Client: What is the most distinctive residue at this site?

Consultant: The methionine at the very start of the target chain, which in the model lies against the binder's framework as well as its loops. The target is a CENP-V/GFA domain-containing protein from Aspergillaceae. Every structure and outcome here is computed, with binding inferred from modelled complexes and never measured.

Client: The binder is a nanobody, and both chains are numbered sequentially.

Target: MSFFPTPTSERSTHQGSCHCGAVRFHFSLSPPLSEYPVVNCNCSICSKNGYLLVYPSLKDFTLESGDETIRTHQFGRHQAKHEFCGTCGSSCFIRLVGEDAPSIVAVNVRLLEECDLDKLNYKKVDGRSF

Starting binder: QVQLQESGGGLVQAGGSLRLSCAASGRTFDLDTVGWFRQAPGKEREFVAAILLIGGPTKYVDSVKGRFTISRDNSKNTVYLEMNSLKPEDTAVYYCGARKSGYYTADRADKYDYWGQGTQVTVSS

Each round modifies the template, meaning the best design so far. If we introduce L31F, should we expect the binder to improve?

Consultant: Yes, an improvement is expected. In CDR1, the binder's L31 makes a backbone hydrogen bond to target K123. F31 keeps it and also packs against target M1. The larger ring probably gives methionine's flexible, nonpolar side chain a surface to rest on. L31F enters the template.

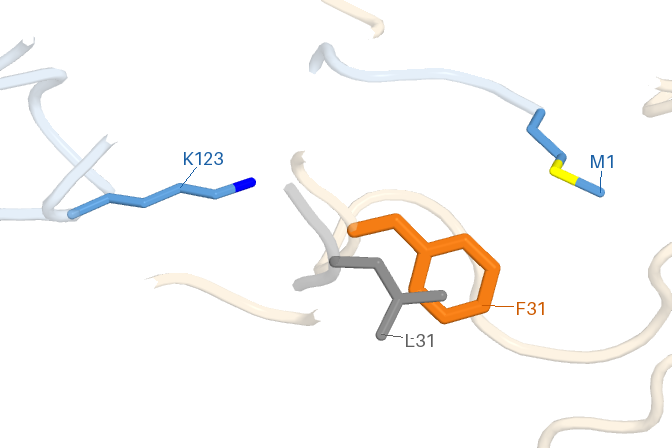
L31F beside target M1 and K123, with the old side chain gray, the new one orange and target residues blue. Dashes in these pictures mark polar contacts in a single prediction; the text counts only contacts that most of the models share.

Client: Consider L52G. Does it raise, lower or preserve binding?

Consultant: It lowers predicted binding sharply. L52, in CDR2, lies against target V125 and F130, and with glycine the complex cannot be modelled reliably. Removing the side chain presumably empties a hydrophobic contact and loosens the loop. We keep leucine.

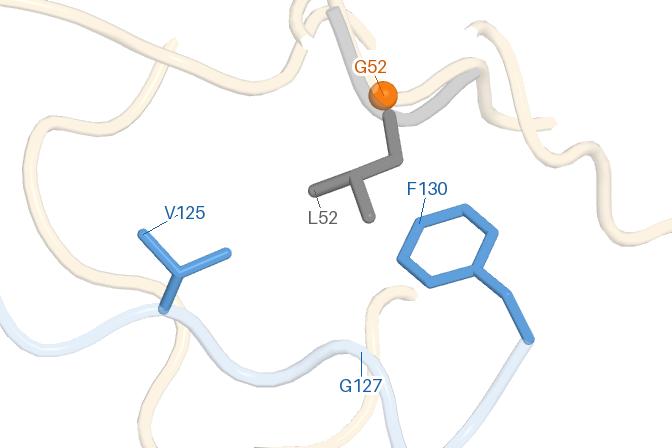
L52G laid onto the template's pose, with target V125, G127 and F130.

Client: What's the likely effect of L52Y?

Consultant: Likely a large loss in binding, again without a trustworthy pose. Tyrosine offers plenty of surface for target V125 and F130, but its long, rigid ring may not fit where leucine does. Since shrinking and enlarging both fare badly, I infer a closely fitted space. The template stands.

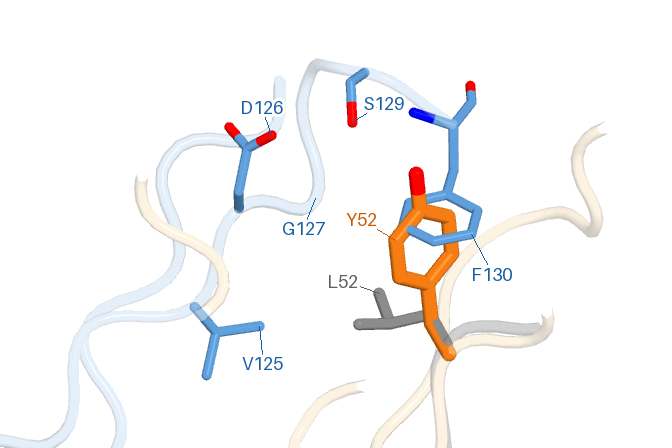
L52Y laid onto the template's pose, with target V125, D126, G127, S129 and F130.

Client: Should we expect L53I to improve things?

Consultant: No, expect a steep decline. The binder's L53, also in CDR2, rests against target F3, and the isoleucine variant has no dependable placement. The two side chains are the same size, but isoleucine branches nearer the backbone, which may disturb the loop or its fit against that ring. L53 stays.

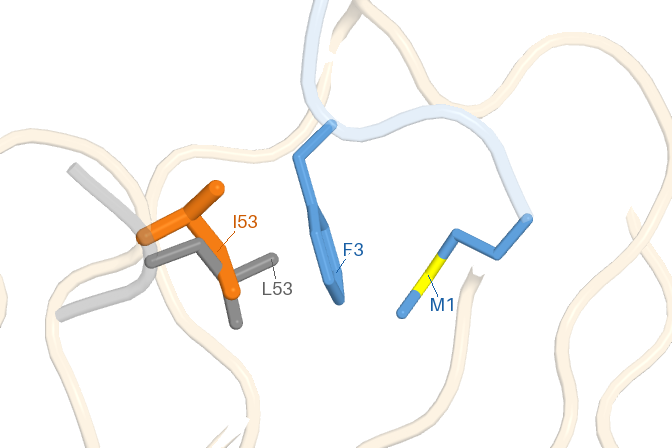
L53I with target M1 and F3.

Client: Take V34M. Does binding rise, fall or hold?

Consultant: It falls a long way in the prediction. The binder's V34, in CDR1, touches target M1, and methionine there leaves the pose uncertain. A longer side chain could occupy the room that the target's own methionine needs, so we retain valine.

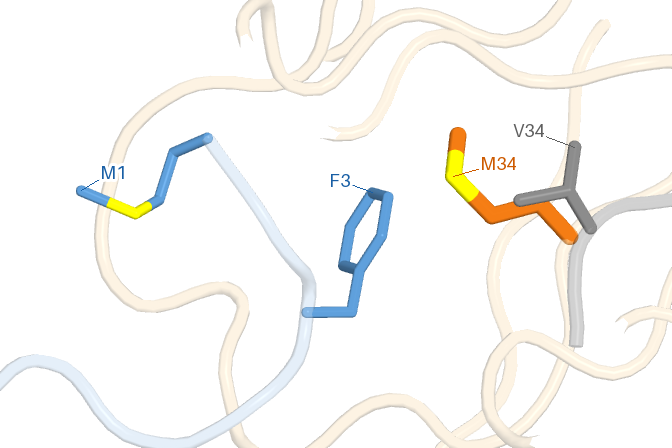
V34M with target M1 and F3.

Client: What is Y103S likely to do?

Consultant: It likely costs a great deal of binding. Y103, in CDR3, hydrogen-bonds to the backbone of target N40 and packs against N42, K124 and V125. Serine yields no convincing complex. It keeps a hydroxyl, but presumably has neither the reach nor the surface to bridge those residues. Tyrosine remains.

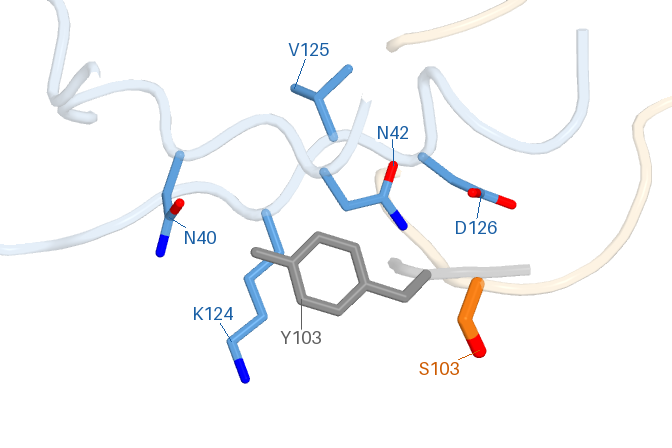
Y103S with target N40, N42, K124, V125 and D126.

Client: If we introduce L53Y and I54R together, should the binder improve?

Consultant: No, a large decline is expected. In the template's CDR2, L53 contacts target F3, while I54 sits against F3, F4 and Y55. The double variant cannot be placed with confidence. Extra bulk and a charge may both suit this aromatic patch poorly, but we can't apportion the blame. Neither substitution is kept.

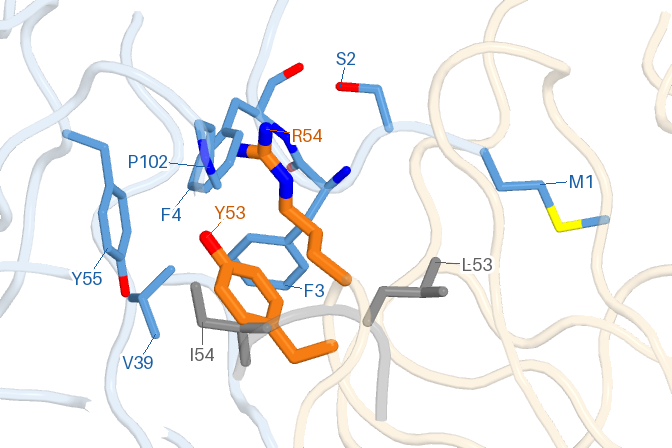
L53Y and I54R laid onto the template's pose, with target residues including M1, F3, F4 and Y55.

Client: Consider T105I. Is binding raised, lowered or preserved?

Consultant: Greatly lowered, by prediction. T105, in CDR3, lies against target S129, and isoleucine gives no reliable pose. Trading a hydroxyl for a larger hydrocarbon group may be a poor match for that small, polar neighbor. We stay with threonine.

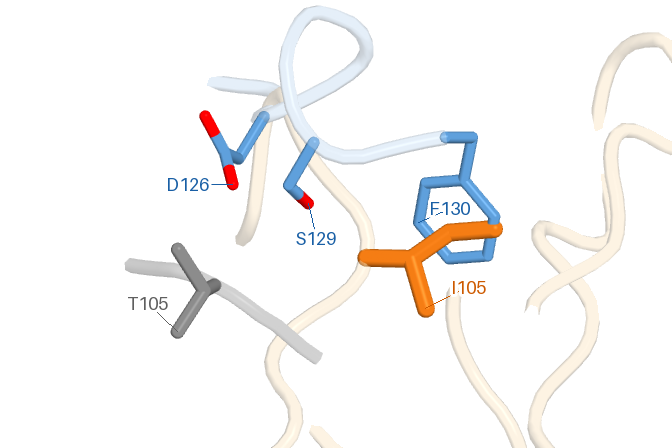
T105I laid onto the template's pose, with target D126, S129 and F130.

Client: What's the likely effect of L52Y with T105S?

Consultant: Likely a heavy loss. The template meets target V125 and F130 through L52, and S129 through T105, whereas this variant's placement is uncertain. L52Y does comparable harm alone, so we learn only that T105S doesn't rescue it. Both are dropped.

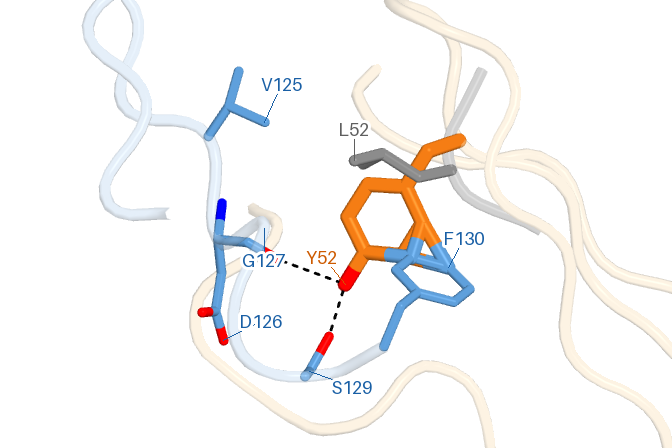
L52Y with target V125, D126, G127, S129 and F130.

Client: Would you expect an improvement from Y103L?

Consultant: No, I expect a severe decline, and no credible pose emerges. Leucine could offer some packing to target N42, K124 and V125, but its side chain cannot make tyrosine's hydrogen bond to N40. Taken with the serine result, this suggests the position needs the ring, its reach or its hydroxyl placed just so. Y103 is retained.

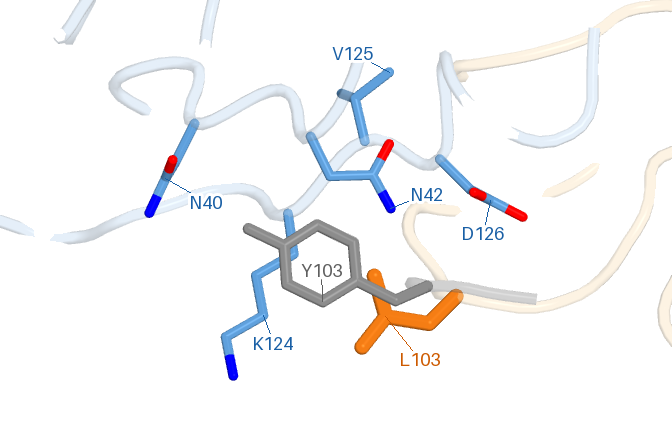
Y103L with target N40, N42, K124, V125 and D126.

Client: Consider P57R with Y104E. Do they raise, lower or preserve binding?

Consultant: They raise predicted binding. In CDR2, P57 simply packs against target F130, while R57 also hydrogen-bonds to its backbone. F130 ends the modelled chain, so a positive side chain may be welcome there. In CDR3, Y104 only grazes target D126 and S129, and E104 only grazes D126.

The binder's S101 and G102 gain hydrogen bonds to the backbones of target K124 and D126, respectively, while L52 loses contact with V125 and T105 with S129. Neither substitution is tested alone, so they share the credit and enter the template together.

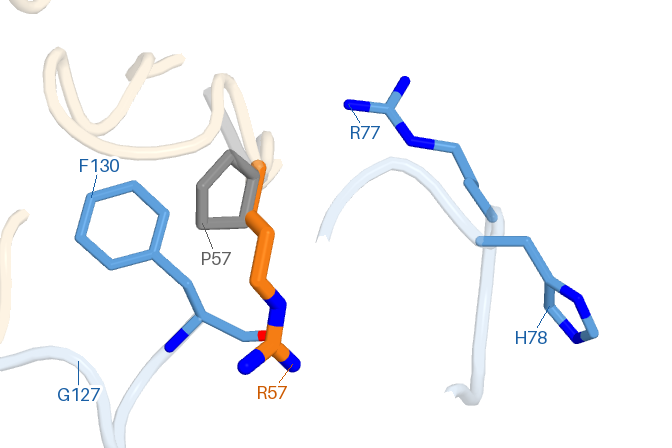
P57R with target R77, H78, G127 and F130.

Client: What is the likely result of F31Y?

Consultant: Likely a large loss. Y31 packs against target M1 as F31 does, and shows a backbone hydrogen bond to K123, which F31 lacks in the current template. Elsewhere, the binder's R57 shifts its hydrogen bond from target F130 to G127 and touches C43, while L52 regains V125. The binder's S101 loses its bond to K124, and D32 loses contact with V125.

The added hydroxyl may be awkward to accommodate near M1, though these mixed changes don't clearly explain so large a drop. We keep F31.

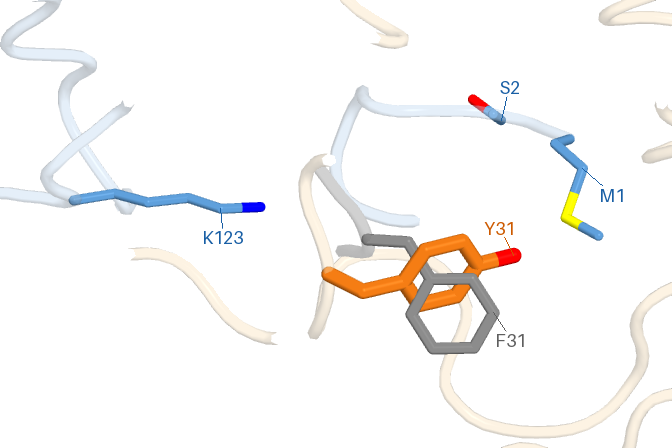
F31Y with target M1, S2 and K123.

Client: If we introduce L52I, should we expect a gain?

Consultant: No, expect a large decline. L52 now touches only target F130, whereas I52 touches V125 too, and the binder's R57 gains a hydrogen bond to the backbone of target G127. The contacts don't account for the result. With glycine and tyrosine also faring badly, leucine's particular shape seems to matter, and it stays.

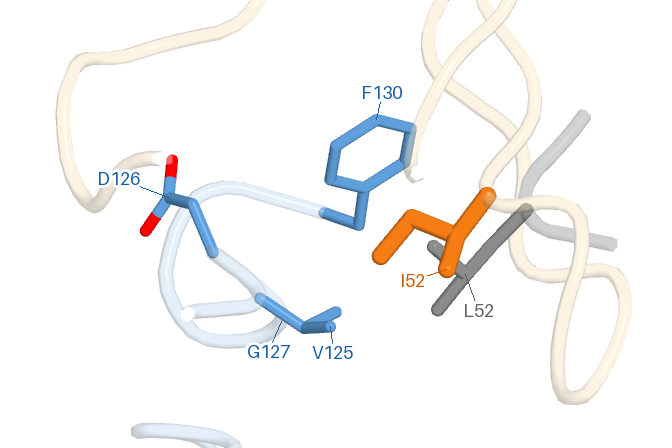
L52I with target V125, D126, G127 and F130.

Client: Take D32S. Does it raise, lower or preserve binding?

Consultant: It raises it, according to the prediction. D32, in CDR1, sits against target F3 and V125, and S32 touches just V125. Removing a negative charge from between nonpolar side chains plausibly lowers the cost of shielding that spot from water.

The binder's L52 recovers target V125, I54 moves from F4 and Y55 to V39, and G102 loses its backbone bond to D126, so the interface also rearranges. D32S joins the template.

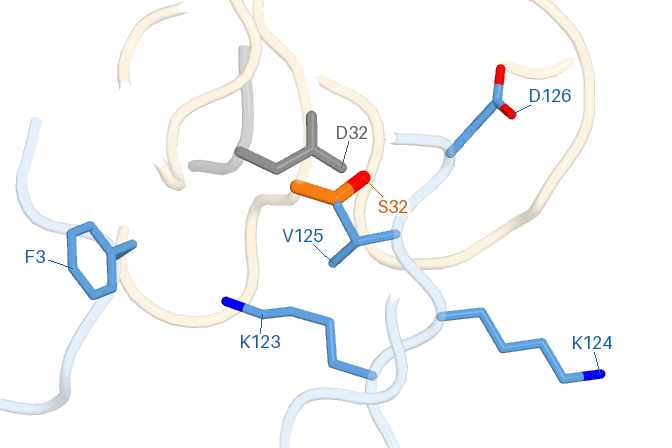
D32S with target F3, K123, K124, V125 and D126.

Client: What's the likely effect of T28E?

Consultant: Likely a gain in binding. T28, in CDR1, only brushes target S2, and E28 makes no consistent contact with the target, so any benefit is probably indirect. The binder's D30 gains a salt bridge and a backbone hydrogen bond to target K123, and framework C22 meets M1. Meanwhile, the binder's F29 loses its contacts with target P5 and K123, and S32 leaves V125. The loop seems to settle differently, and T28E is kept.

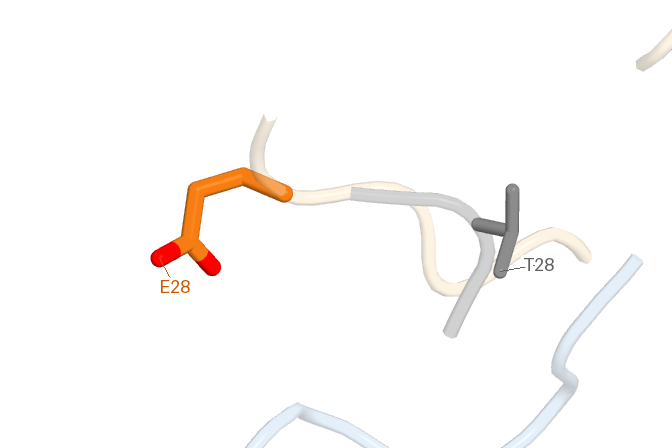
T28E with the previous binder laid onto the new pose and no target residue close enough to draw.

Client: Which design comes out best overall?

Consultant: The one carrying T28E, L31F, D32S, P57R and Y104E. It is predicted to bind far better than the start, with a confidently modelled interface, though whether it really binds is unknown.

Final binder: QVQLQESGGGLVQAGGSLRLSCAASGREFDFSTVGWFRQAPGKEREFVAAILLIGGRTKYVDSVKGRFTISRDNSKNTVYLEMNSLKPEDTAVYYCGARKSGYETADRADKYDYWGQGTQVTVSS

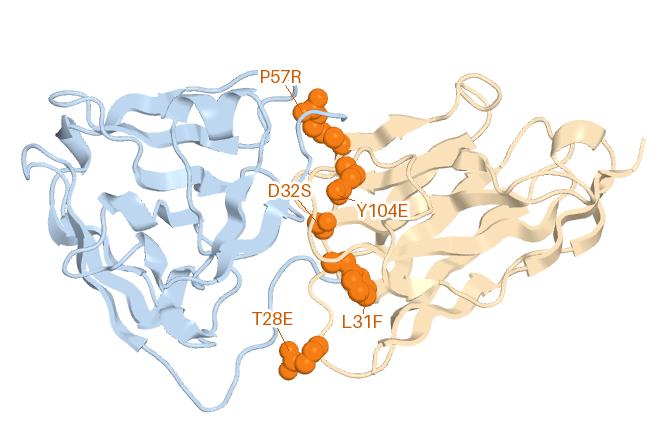
The whole final complex, with the target pale blue, the binder pale orange and side chains that differ from the start as orange spheres.

Client: So what does this target want from a binder?

Consultant: The predictions favor nonpolar contact with both ends of its chain. Target M1 nestles among the binder's F31, V34 and L53 and framework residues L4, C22, A24, N77 and V79. The binder's L53 and I54 cover target F3, with I54 also reaching F4 and Y55 in the final model. Target F130 lies against the binder's A50, L52, R57, K59 and A106.

Along the target stretch from K123 to D126, they favor backbone hydrogen bonding from the binder's D30, F31, S101 and G102, plus D30's salt bridge to K123. Binder Y103 links that stretch to target N40 and N42.

On the binder, that means phenylalanine at 31, small neutral serine at 32, valine at 34, leucines at 52 and 53, tyrosine at 103 and threonine over isoleucine at 105. Glutamate at 28 is favored too, and R57 with E104 as a pair. The predictions argue against a hydroxyl on the ring at 31, extra length at 34, replacing Y103, or combining bulk at 53 with charge at 54. Even swapping either of those CDR2 leucines for isoleucine is predicted to be costly.